# Mutating a minibinder against a Rickettsia HEAT repeat protein

The target, a HEAT repeat domain-containing protein from Rickettsia asembonensis (possibly one domain of it): MIMSEEEHKNHPDIIDLPEWERTFYYLIYVGRYEDYDYAIDYLTKNLRNPEELIQAGAIEAISLLVNRFYNIKEDLILPLLLKNLKSTNEKILNVTLETLGDIAHYVPRLKRKICLAHYLLKVFQNIL

The starting design, a 93-residue minibinder: DKKRKKKVKKFKKLLKKIEKSKDEDAAQKFILELAKEVFDFILDRVEDTDDDDEFDKIKEMAKELAEALEDFKEKKNKKKIIKALKKFIKELE

Computed backbone of the complex, before any changes:
């Protein structure tokens, strides 16, 4: 059963929570249950959300989507995630690394690109 | 293509500053600045490349730069890092 965003956010169990937290729960719901095209579109729109926890939730939800479909629209999603490797926000960096790890595991054709990007991050942070 | 050529011009300008520097501290600063710019550019290229041969070339050059930068940090080997940076810039032309 698929709920609209409004129906999910207004659910009695979470209606009393802050808007950012209700949005976070909907992001996770989208990753777990929504169809692929809707999920890609919704999650991509939130990958640059100024609210840190919503941005992190969108990144985490991509991992959930990849776990279901064993695929992503890498031309759209991967550039956005790799850009986060330069982030000074430790929460965003950590969740991005976790999600990239899941993508490399479930979508092996992307593993080489992800591993090289991670190696470059290590060089950048530890030597420069 | 225009973006790549603009970056190559910036890299060459920094390389000239390194070679003309008489102060060891200034030369070190410019080396690290150029290395940072080059690694940022490589990360963007890794994102954009779909060709396996081009990817393997980028990977080889990135590892060579990383080794040279590590030697520069540990042993102050300016020759190796400058050589690696020059090689990278030439491959971009």
């Amino acid at each position: 059963m698929i709920m609209s965003e409004e129906e999910h956010k207004n659910h009695p169990d979470i209606i009393d929570l802050p808007e950012w937290e209700r949005t976070f729960y909907y992001l996770i719901y989208v990753g777990r249950y929504e169809d692929y095209d809707y999920a890609i579109d919704y999650l991509t729109k939130n990958l640059r959300n100024p609210e840190e926890l919503i941005q992190a939730g969108a990144i985490e939800a991509i991992s959930l989507l990849v776990n279901r479909f064993y695929n992503i629209k890498e031309d759209l999603i991967l550039p956005l995630l790799l850009k986060n490797l330069k982030s000074t926000n430790e929460k965003i960096l950590n969740v991005t690394l976790e999600t990239l790890g899941d993508i490399a595991h479930y979508v092996p054709r992307l593993k080489r690109k992800i591993c090289l990007a991670h190696y470059l991050l290590k060089v950048f942070q530890n030597i420069l | 293509d225009k973006k790549r050529k603009k970056k190559v011009k910036k890299f060459k300008k920094l390389l000239k500053k390194i070679e003309k520097s008489k102060d060891e501290d200034a030369a070190q600063k410019f080396i690290l600045e150029l290395a940072k710019e080059v690694f940022d550019f490589i990360l963007d290229r890794v994102e954009d490349t779909d060709d396996d041969d081009e990817f393997d070339k980028i990977k080889e050059m990135a590892k060579e730069l990383a080794e040279a930068l590590e030697d520069f940090k540990e042993k102050k080997n300016k020759k190796k890092i400058i050589k690696a940076l020059k090689k990278f810039i030439k491959e971009l032309e």

The site was a helical surface of the target, with Leu116, Tyr119, Leu120, Val123 and Phe124 forming a largely hydrophobic stretch and Lys86, Arg112 and Lys113 adding positive charge. The binder met it with helices 2 and 3 and the loop between them. Below, residues numbered 79 or higher belong to the target, and lower numbers to the binder.

All structures and binding outcomes here were computed, and none was checked by experiment. Each mutant was made from and compared with the current lead, initially the starting design.

## Helix 2 and the hydrophobic stretch

V46S was predicted to impair binding. The binder's Val46, in helix 2, had rested against the target's Lys113 and Leu116, whereas the serine mutant could not be placed reliably on the target. A small polar side chain probably made a poor substitute for valine's nonpolar surface.

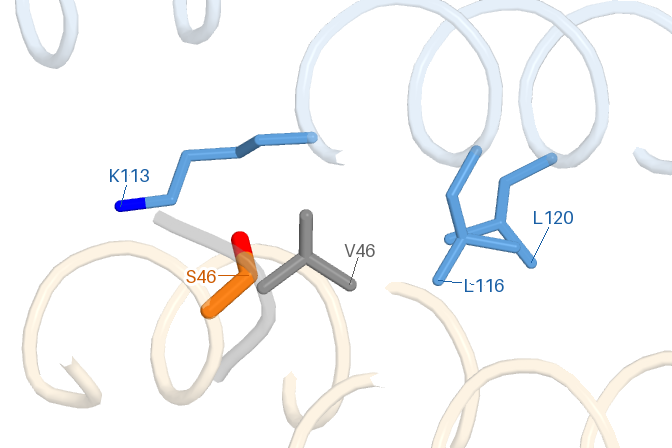
V46S laid onto the earlier design's pose, with the old side chain in gray, the new one in orange and the target's Lys113, Leu116 and Leu120 in blue. In every panel, a dashed line is a polar contact in that particular model; the description keeps to bonds found in a majority of the models.

With F39N applied, predicted binding was reduced. Phe39, also in helix 2, had lain against the target's Leu120 and Val123, and with asparagine no dependable binding arrangement emerged. A short polar amide was presumably ill suited to covering these hydrophobic residues.

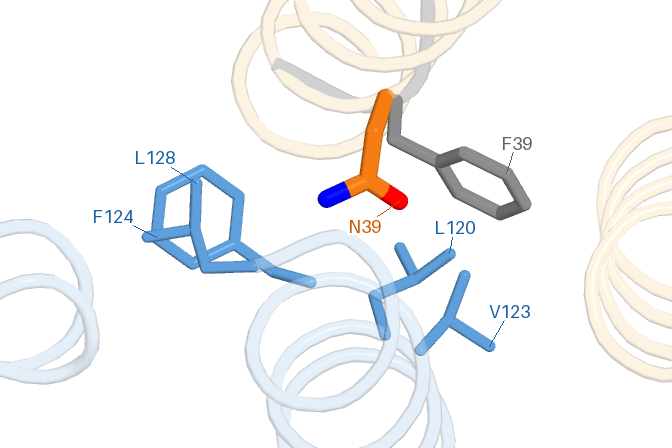
F39N with the target's Leu120, Val123, Phe124 and Leu128.

With F39Y included, the binder was expected to outbind the current lead. Tyr39 kept Leu120, traded Val123 for Leu85, Leu121 and Phe124, and formed a hydrogen bond to the backbone of the target's Leu85. Tyrosine likely suited the spot by combining an aromatic ring with a polar tip that had a partner within reach. This mutant became the current lead.

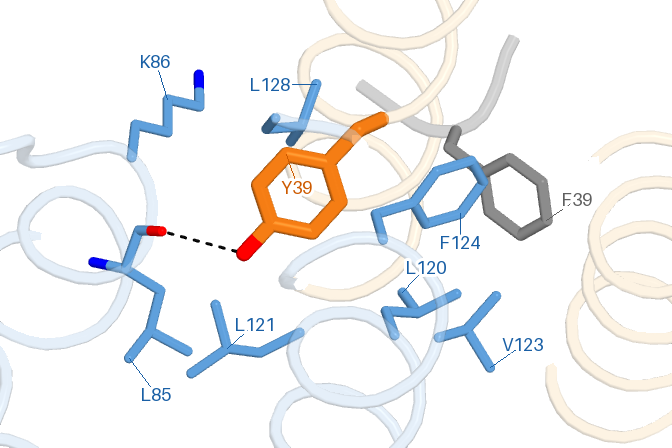
F39Y among the target's Leu85, Lys86, Leu120, Leu121, Val123, Phe124 and Leu128.

## Around Arg112, Leu116 and Lys86

Against the target, the K59E mutant performed far worse in the model than the current lead. In helix 3, Glu59 retained the lysine's contact with Leu116 and added a salt bridge to the target's Arg112. However, the binder's Asp52 lost its own bridge to Arg112, and Tyr39 lost its hydrogen bond. The new charge pair may simply have displaced an existing one while unsettling the interface.

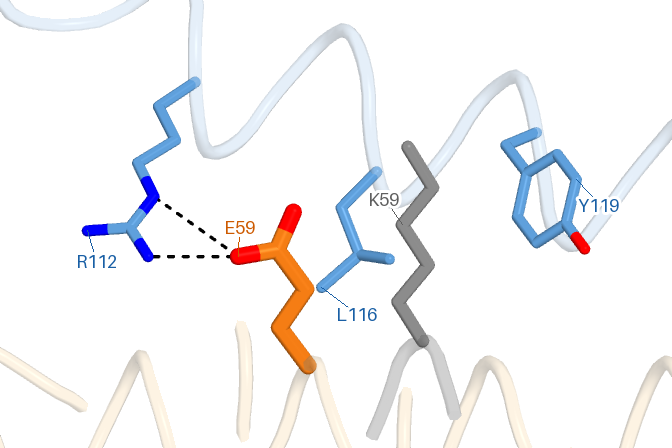
K59E near the target's Arg112, Leu116 and Tyr119.

V46F came out as a large predicted impairment. Valine had been touching the target's Leu116, but phenylalanine left the binder without a credible position on the target. Since serine had also fared poorly, this part of helix 2 seemed to need a side chain both nonpolar and compact.

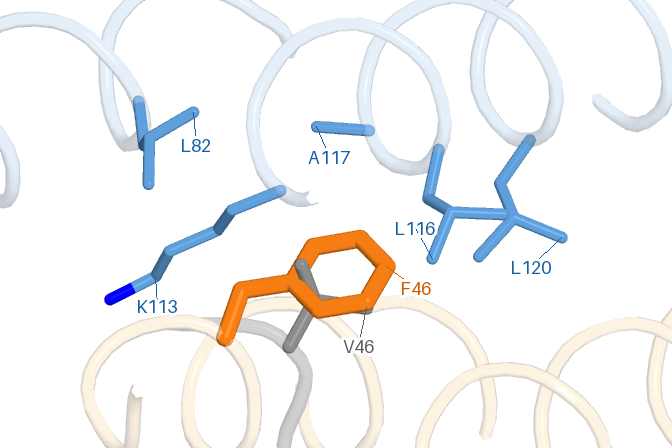
V46F with the target's Leu82, Lys113, Leu116, Ala117 and Leu120.

With D44E applied, modelled binding was sharply reduced. Asp44 in helix 2 had formed a salt bridge with the target's Lys86, while Glu44 made no lasting contact. The binder's Asp40 took over the bridge, and Tyr39's hydrogen bond disappeared. The charge was unchanged, so the extra methylene probably spoiled the geometry.

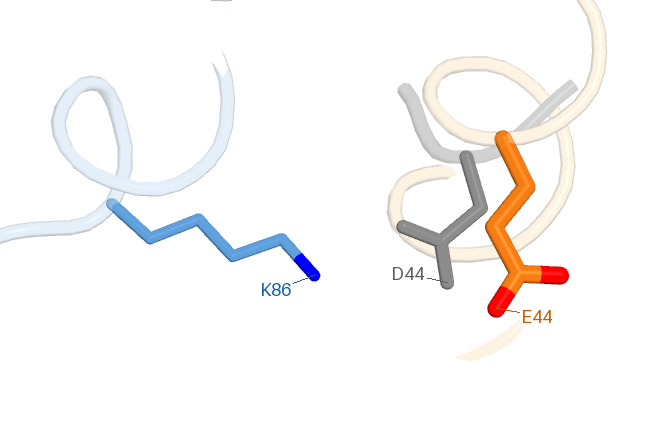
D44E beside the target's Lys86.

Carrying F55T, the binder was expected to underperform the current lead. Phe55 in helix 3 had spanned the target's Arg112, Lys113 and Leu116; threonine reached only Leu116, and the neighboring Asp56 lost its salt bridge to Arg112. Arginine and lysine have long hydrocarbon stems, which threonine was probably too short to cover.

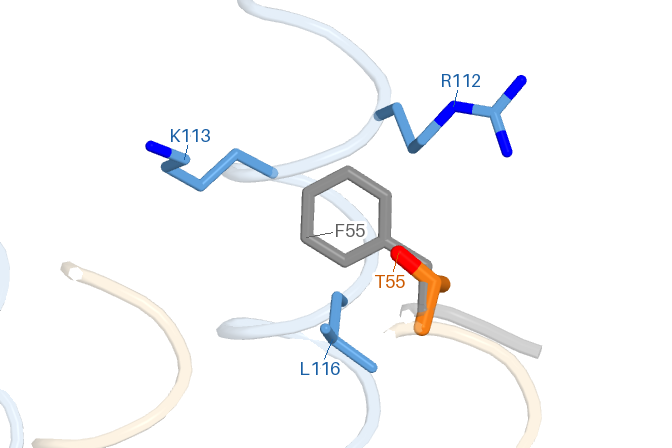
F55T with the target's Arg112, Lys113 and Leu116.

## Helix 3 and the periphery

The L65W mutant performed far better than the current lead in the prediction. Both leucine and tryptophan at this helix 3 position touched the target's Phe124. Elsewhere, Val46 regained contact with Lys113, and Asp52 stopped packing against Arg112. The larger ring may have filled space better or steadied the binder's helices, but the contacts did not account for so large a gain. The current lead became F39Y/L65W.

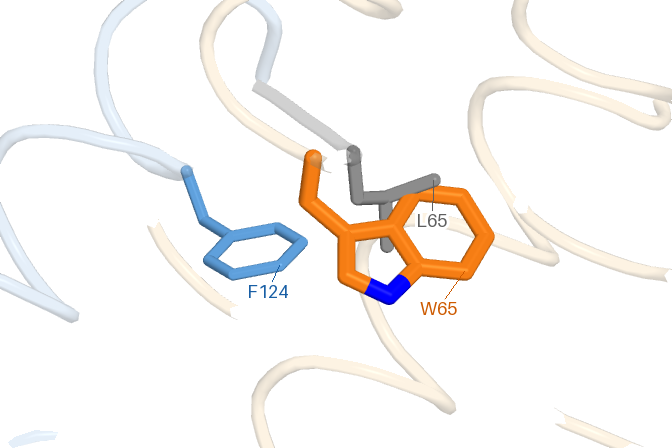
L65W next to the target's Phe124.

K63F was a probable wash for predicted binding. Phenylalanine leaned on the target's Tyr119, as the helix 3 lysine had. The binder's Ala62 and Ala66 picked up contacts, while Ile58 lost Leu116 and Asp56 lost its bridge to Arg112. These shifts may have cancelled out, and the mutation was not kept.

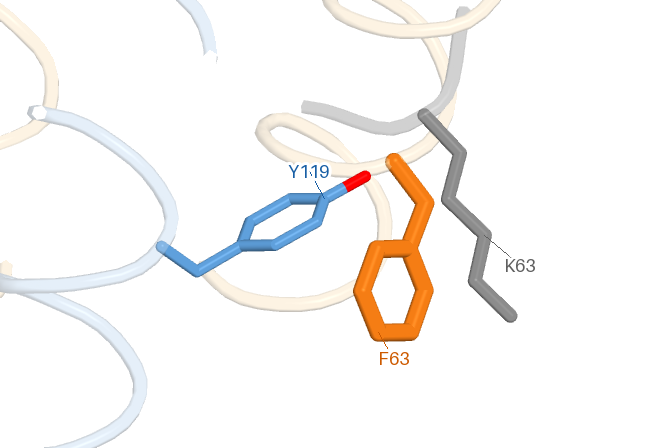
K63F beside the target's Tyr119.

With E24A applied, computed binding was maintained. Neither glutamate nor alanine at this helix 2 position engaged the target consistently, which likely explained the indifference. The current lead kept Glu24.

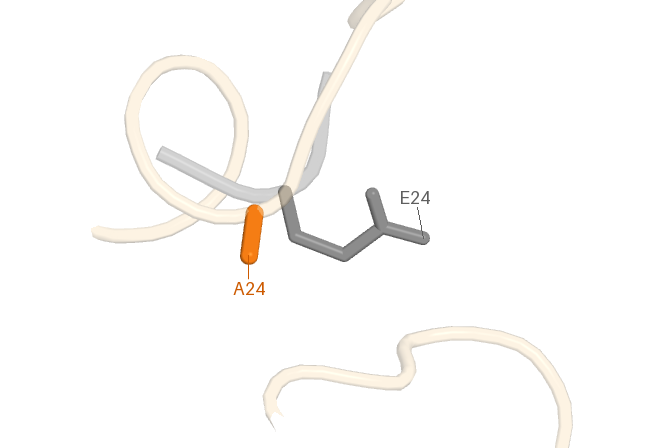
E24A, with no target residue close enough to be drawn.

## Near Lys113 and the connecting loop

With E47K included, the binder was predicted to fall behind the current lead. Glu47, late in helix 2, had touched the target's Pro79 and Leu82 and made a backbone hydrogen bond to Lys113. Lysine kept the packing but lost that bond and brought positive charge close to the target's Lys86. Repulsion was a plausible cause.

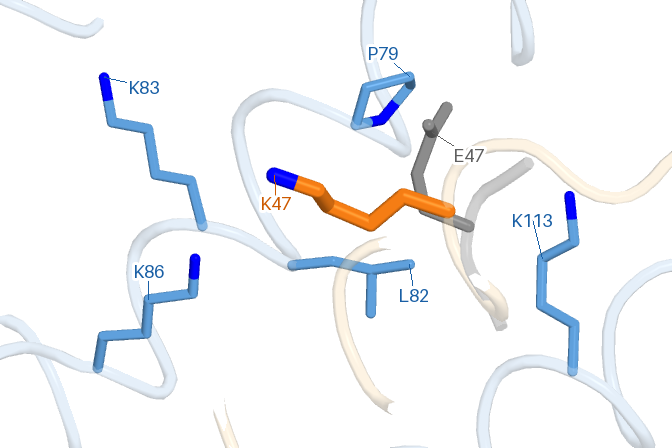
E47K with the target's Pro79, Leu82, Lys83, Lys86 and Lys113.

The F55M mutant performed on par with the current lead in the model. Methionine covered Arg112, Lys113 and Leu116 just as phenylalanine had, suggesting that nonpolar reach mattered more here than aromaticity. Phe55 stayed.

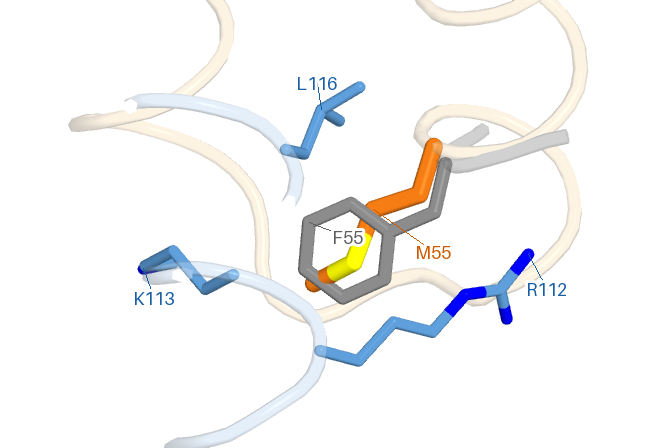
F55M against the target's Arg112, Lys113 and Leu116.

F55W was a predicted impairment. Tryptophan touched the same target residues as phenylalanine, so the contacts offered no explanation. Taken with threonine and methionine, it hinted at a size window that tryptophan exceeded.

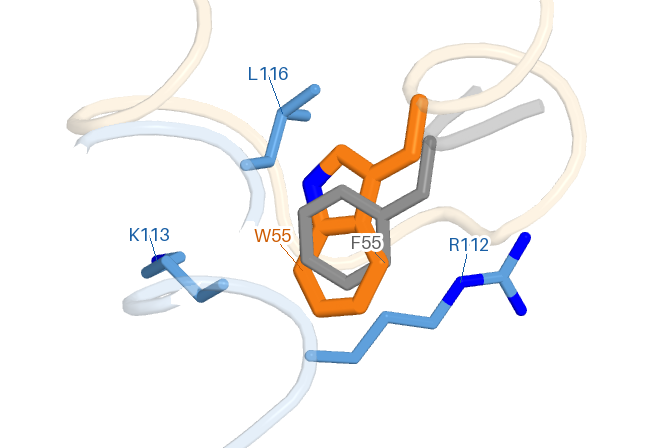
F55W against the target's Arg112, Lys113 and Leu116.

With T49F applied, binding was expected to be greatly reduced. Phenylalanine kept this loop residue's backbone hydrogen bond to the target's Lys113 and added packing against it. Meanwhile the binder's Asp50 lost its salt bridge to Lys113, and Phe55 lost touch with the same lysine. The ring may have crowded out better partners.

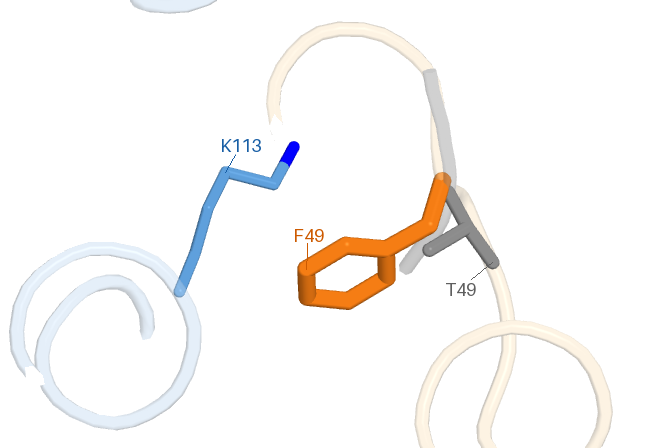
T49F beside the target's Lys113.

## Across both binding helices

Carrying A66G, the binder was predicted to track the current lead closely. Ala66 in helix 3 had sat against the target's Val123, which glycine only grazed. That methyl contact apparently contributed little, and the mutation was not adopted.

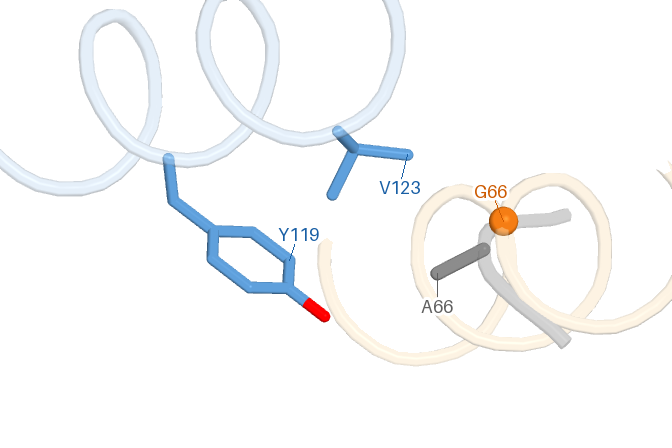
A66G near the target's Tyr119 and Val123.

The Y39M mutant performed far worse in the prediction than the current lead. Methionine still touched Lys86 and Phe124 and reached Leu128, but gave up Leu85, Leu120, Leu121 and the hydrogen bond. The binder's Asp44 also lost its bridge to Lys86, which paired with Asp40 instead. A flexible nonpolar chain seemed unable to replace tyrosine's ring and hydroxyl.

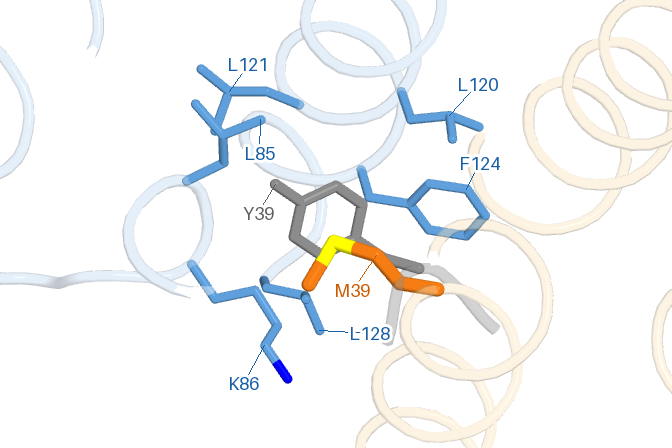
Y39M among the target's Leu85, Lys86, Leu120, Leu121, Phe124 and Leu128.

E47I was a predicted improvement. Isoleucine preserved glutamate's contacts with Pro79 and Leu82 and the backbone hydrogen bond to Lys113, and also packed against the target's Lys83. The binder's Val46 gained a backbone hydrogen bond to Lys113, and Asp40 a salt bridge to Lys86. Despite the nearby lysines, this spot appeared to favor nonpolar packing over either charge. The current lead became F39Y/L65W/E47I.

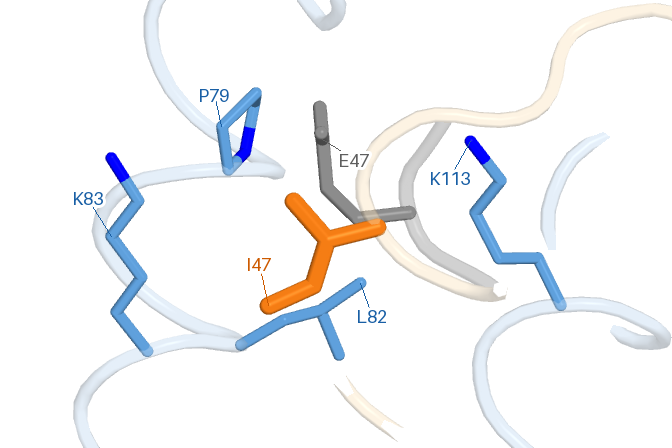
E47I with the target's Pro79, Leu82, Lys83 and Lys113.

With A62W applied, modelled binding was reduced. Ala62 in helix 3 had touched the target's Tyr119 and Leu120, and tryptophan extended this to Val123 and Phe124. Yet the binder's Leu32 lost Ile127, Ala35 lost Phe124, and Asp40 lost its bridge to Lys86. The added bulk probably shifted helix 2 out of its earlier fit.

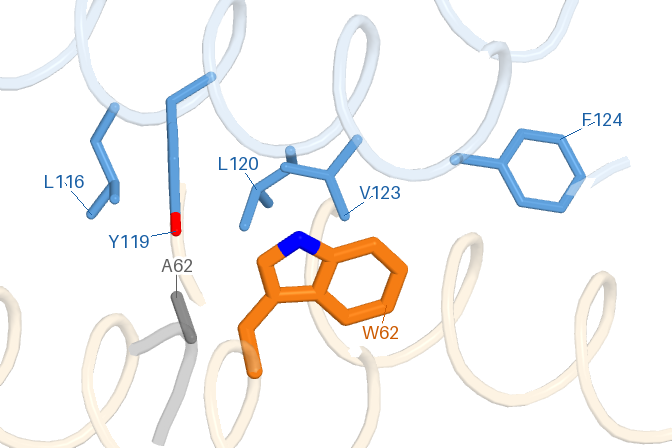
A62W with the target's Leu116, Tyr119, Leu120, Val123 and Phe124.

## The resulting interface

The best design overall was F39Y/L65W/E47I, with a confidently modelled interface and far better predicted binding than the start. Trp65 was not among its steady target contacts, so that mutation's benefit may have been indirect.

Its sequence: DKKRKKKVKKFKKLLKKIEKSKDEDAAQKFILELAKEVYDFILDRVIDTDDDDEFDKIKEMAKEWAEALEDFKEKKNKKKIIKALKKFIKELE

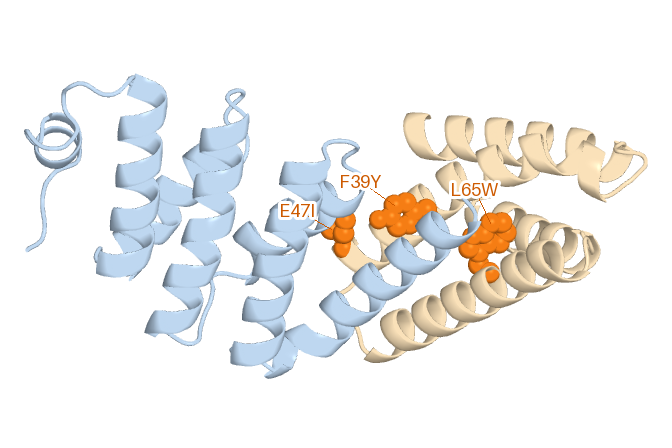
The final complex, with the target in pale blue, the binder in pale orange and the side chains that differ from the start as orange spheres.

The predictions favored a binder that covered the target's hydrophobic stretch with closely fitted side chains. Position 39 did best with tyrosine, packing against Leu120, Leu121 and Phe124 while hydrogen bonding to the Leu85 backbone. Position 46 favored compact valine against Leu116, position 47 isoleucine against Pro79, Leu82 and Lys83, and position 55 phenylalanine or methionine across Arg112, Lys113 and Leu116. Tryptophan was preferred to leucine at 65. Around these, Asp40 and Asp44 paired with the target's Lys86, Asp52 paired with Arg112, and backbone hydrogen bonds held Lys113. Positions 24, 63 and 66 tolerated the changes tried.

The models disfavored small polar residues at 39, 46 and 55, methionine at 39, lysine at 47, and glutamate at 44 or 59. They also argued against phenylalanine at 46 or 49 and tryptophan at 55 or 62. A new contact was worth pursuing only when the rest of the predicted interface could accommodate it.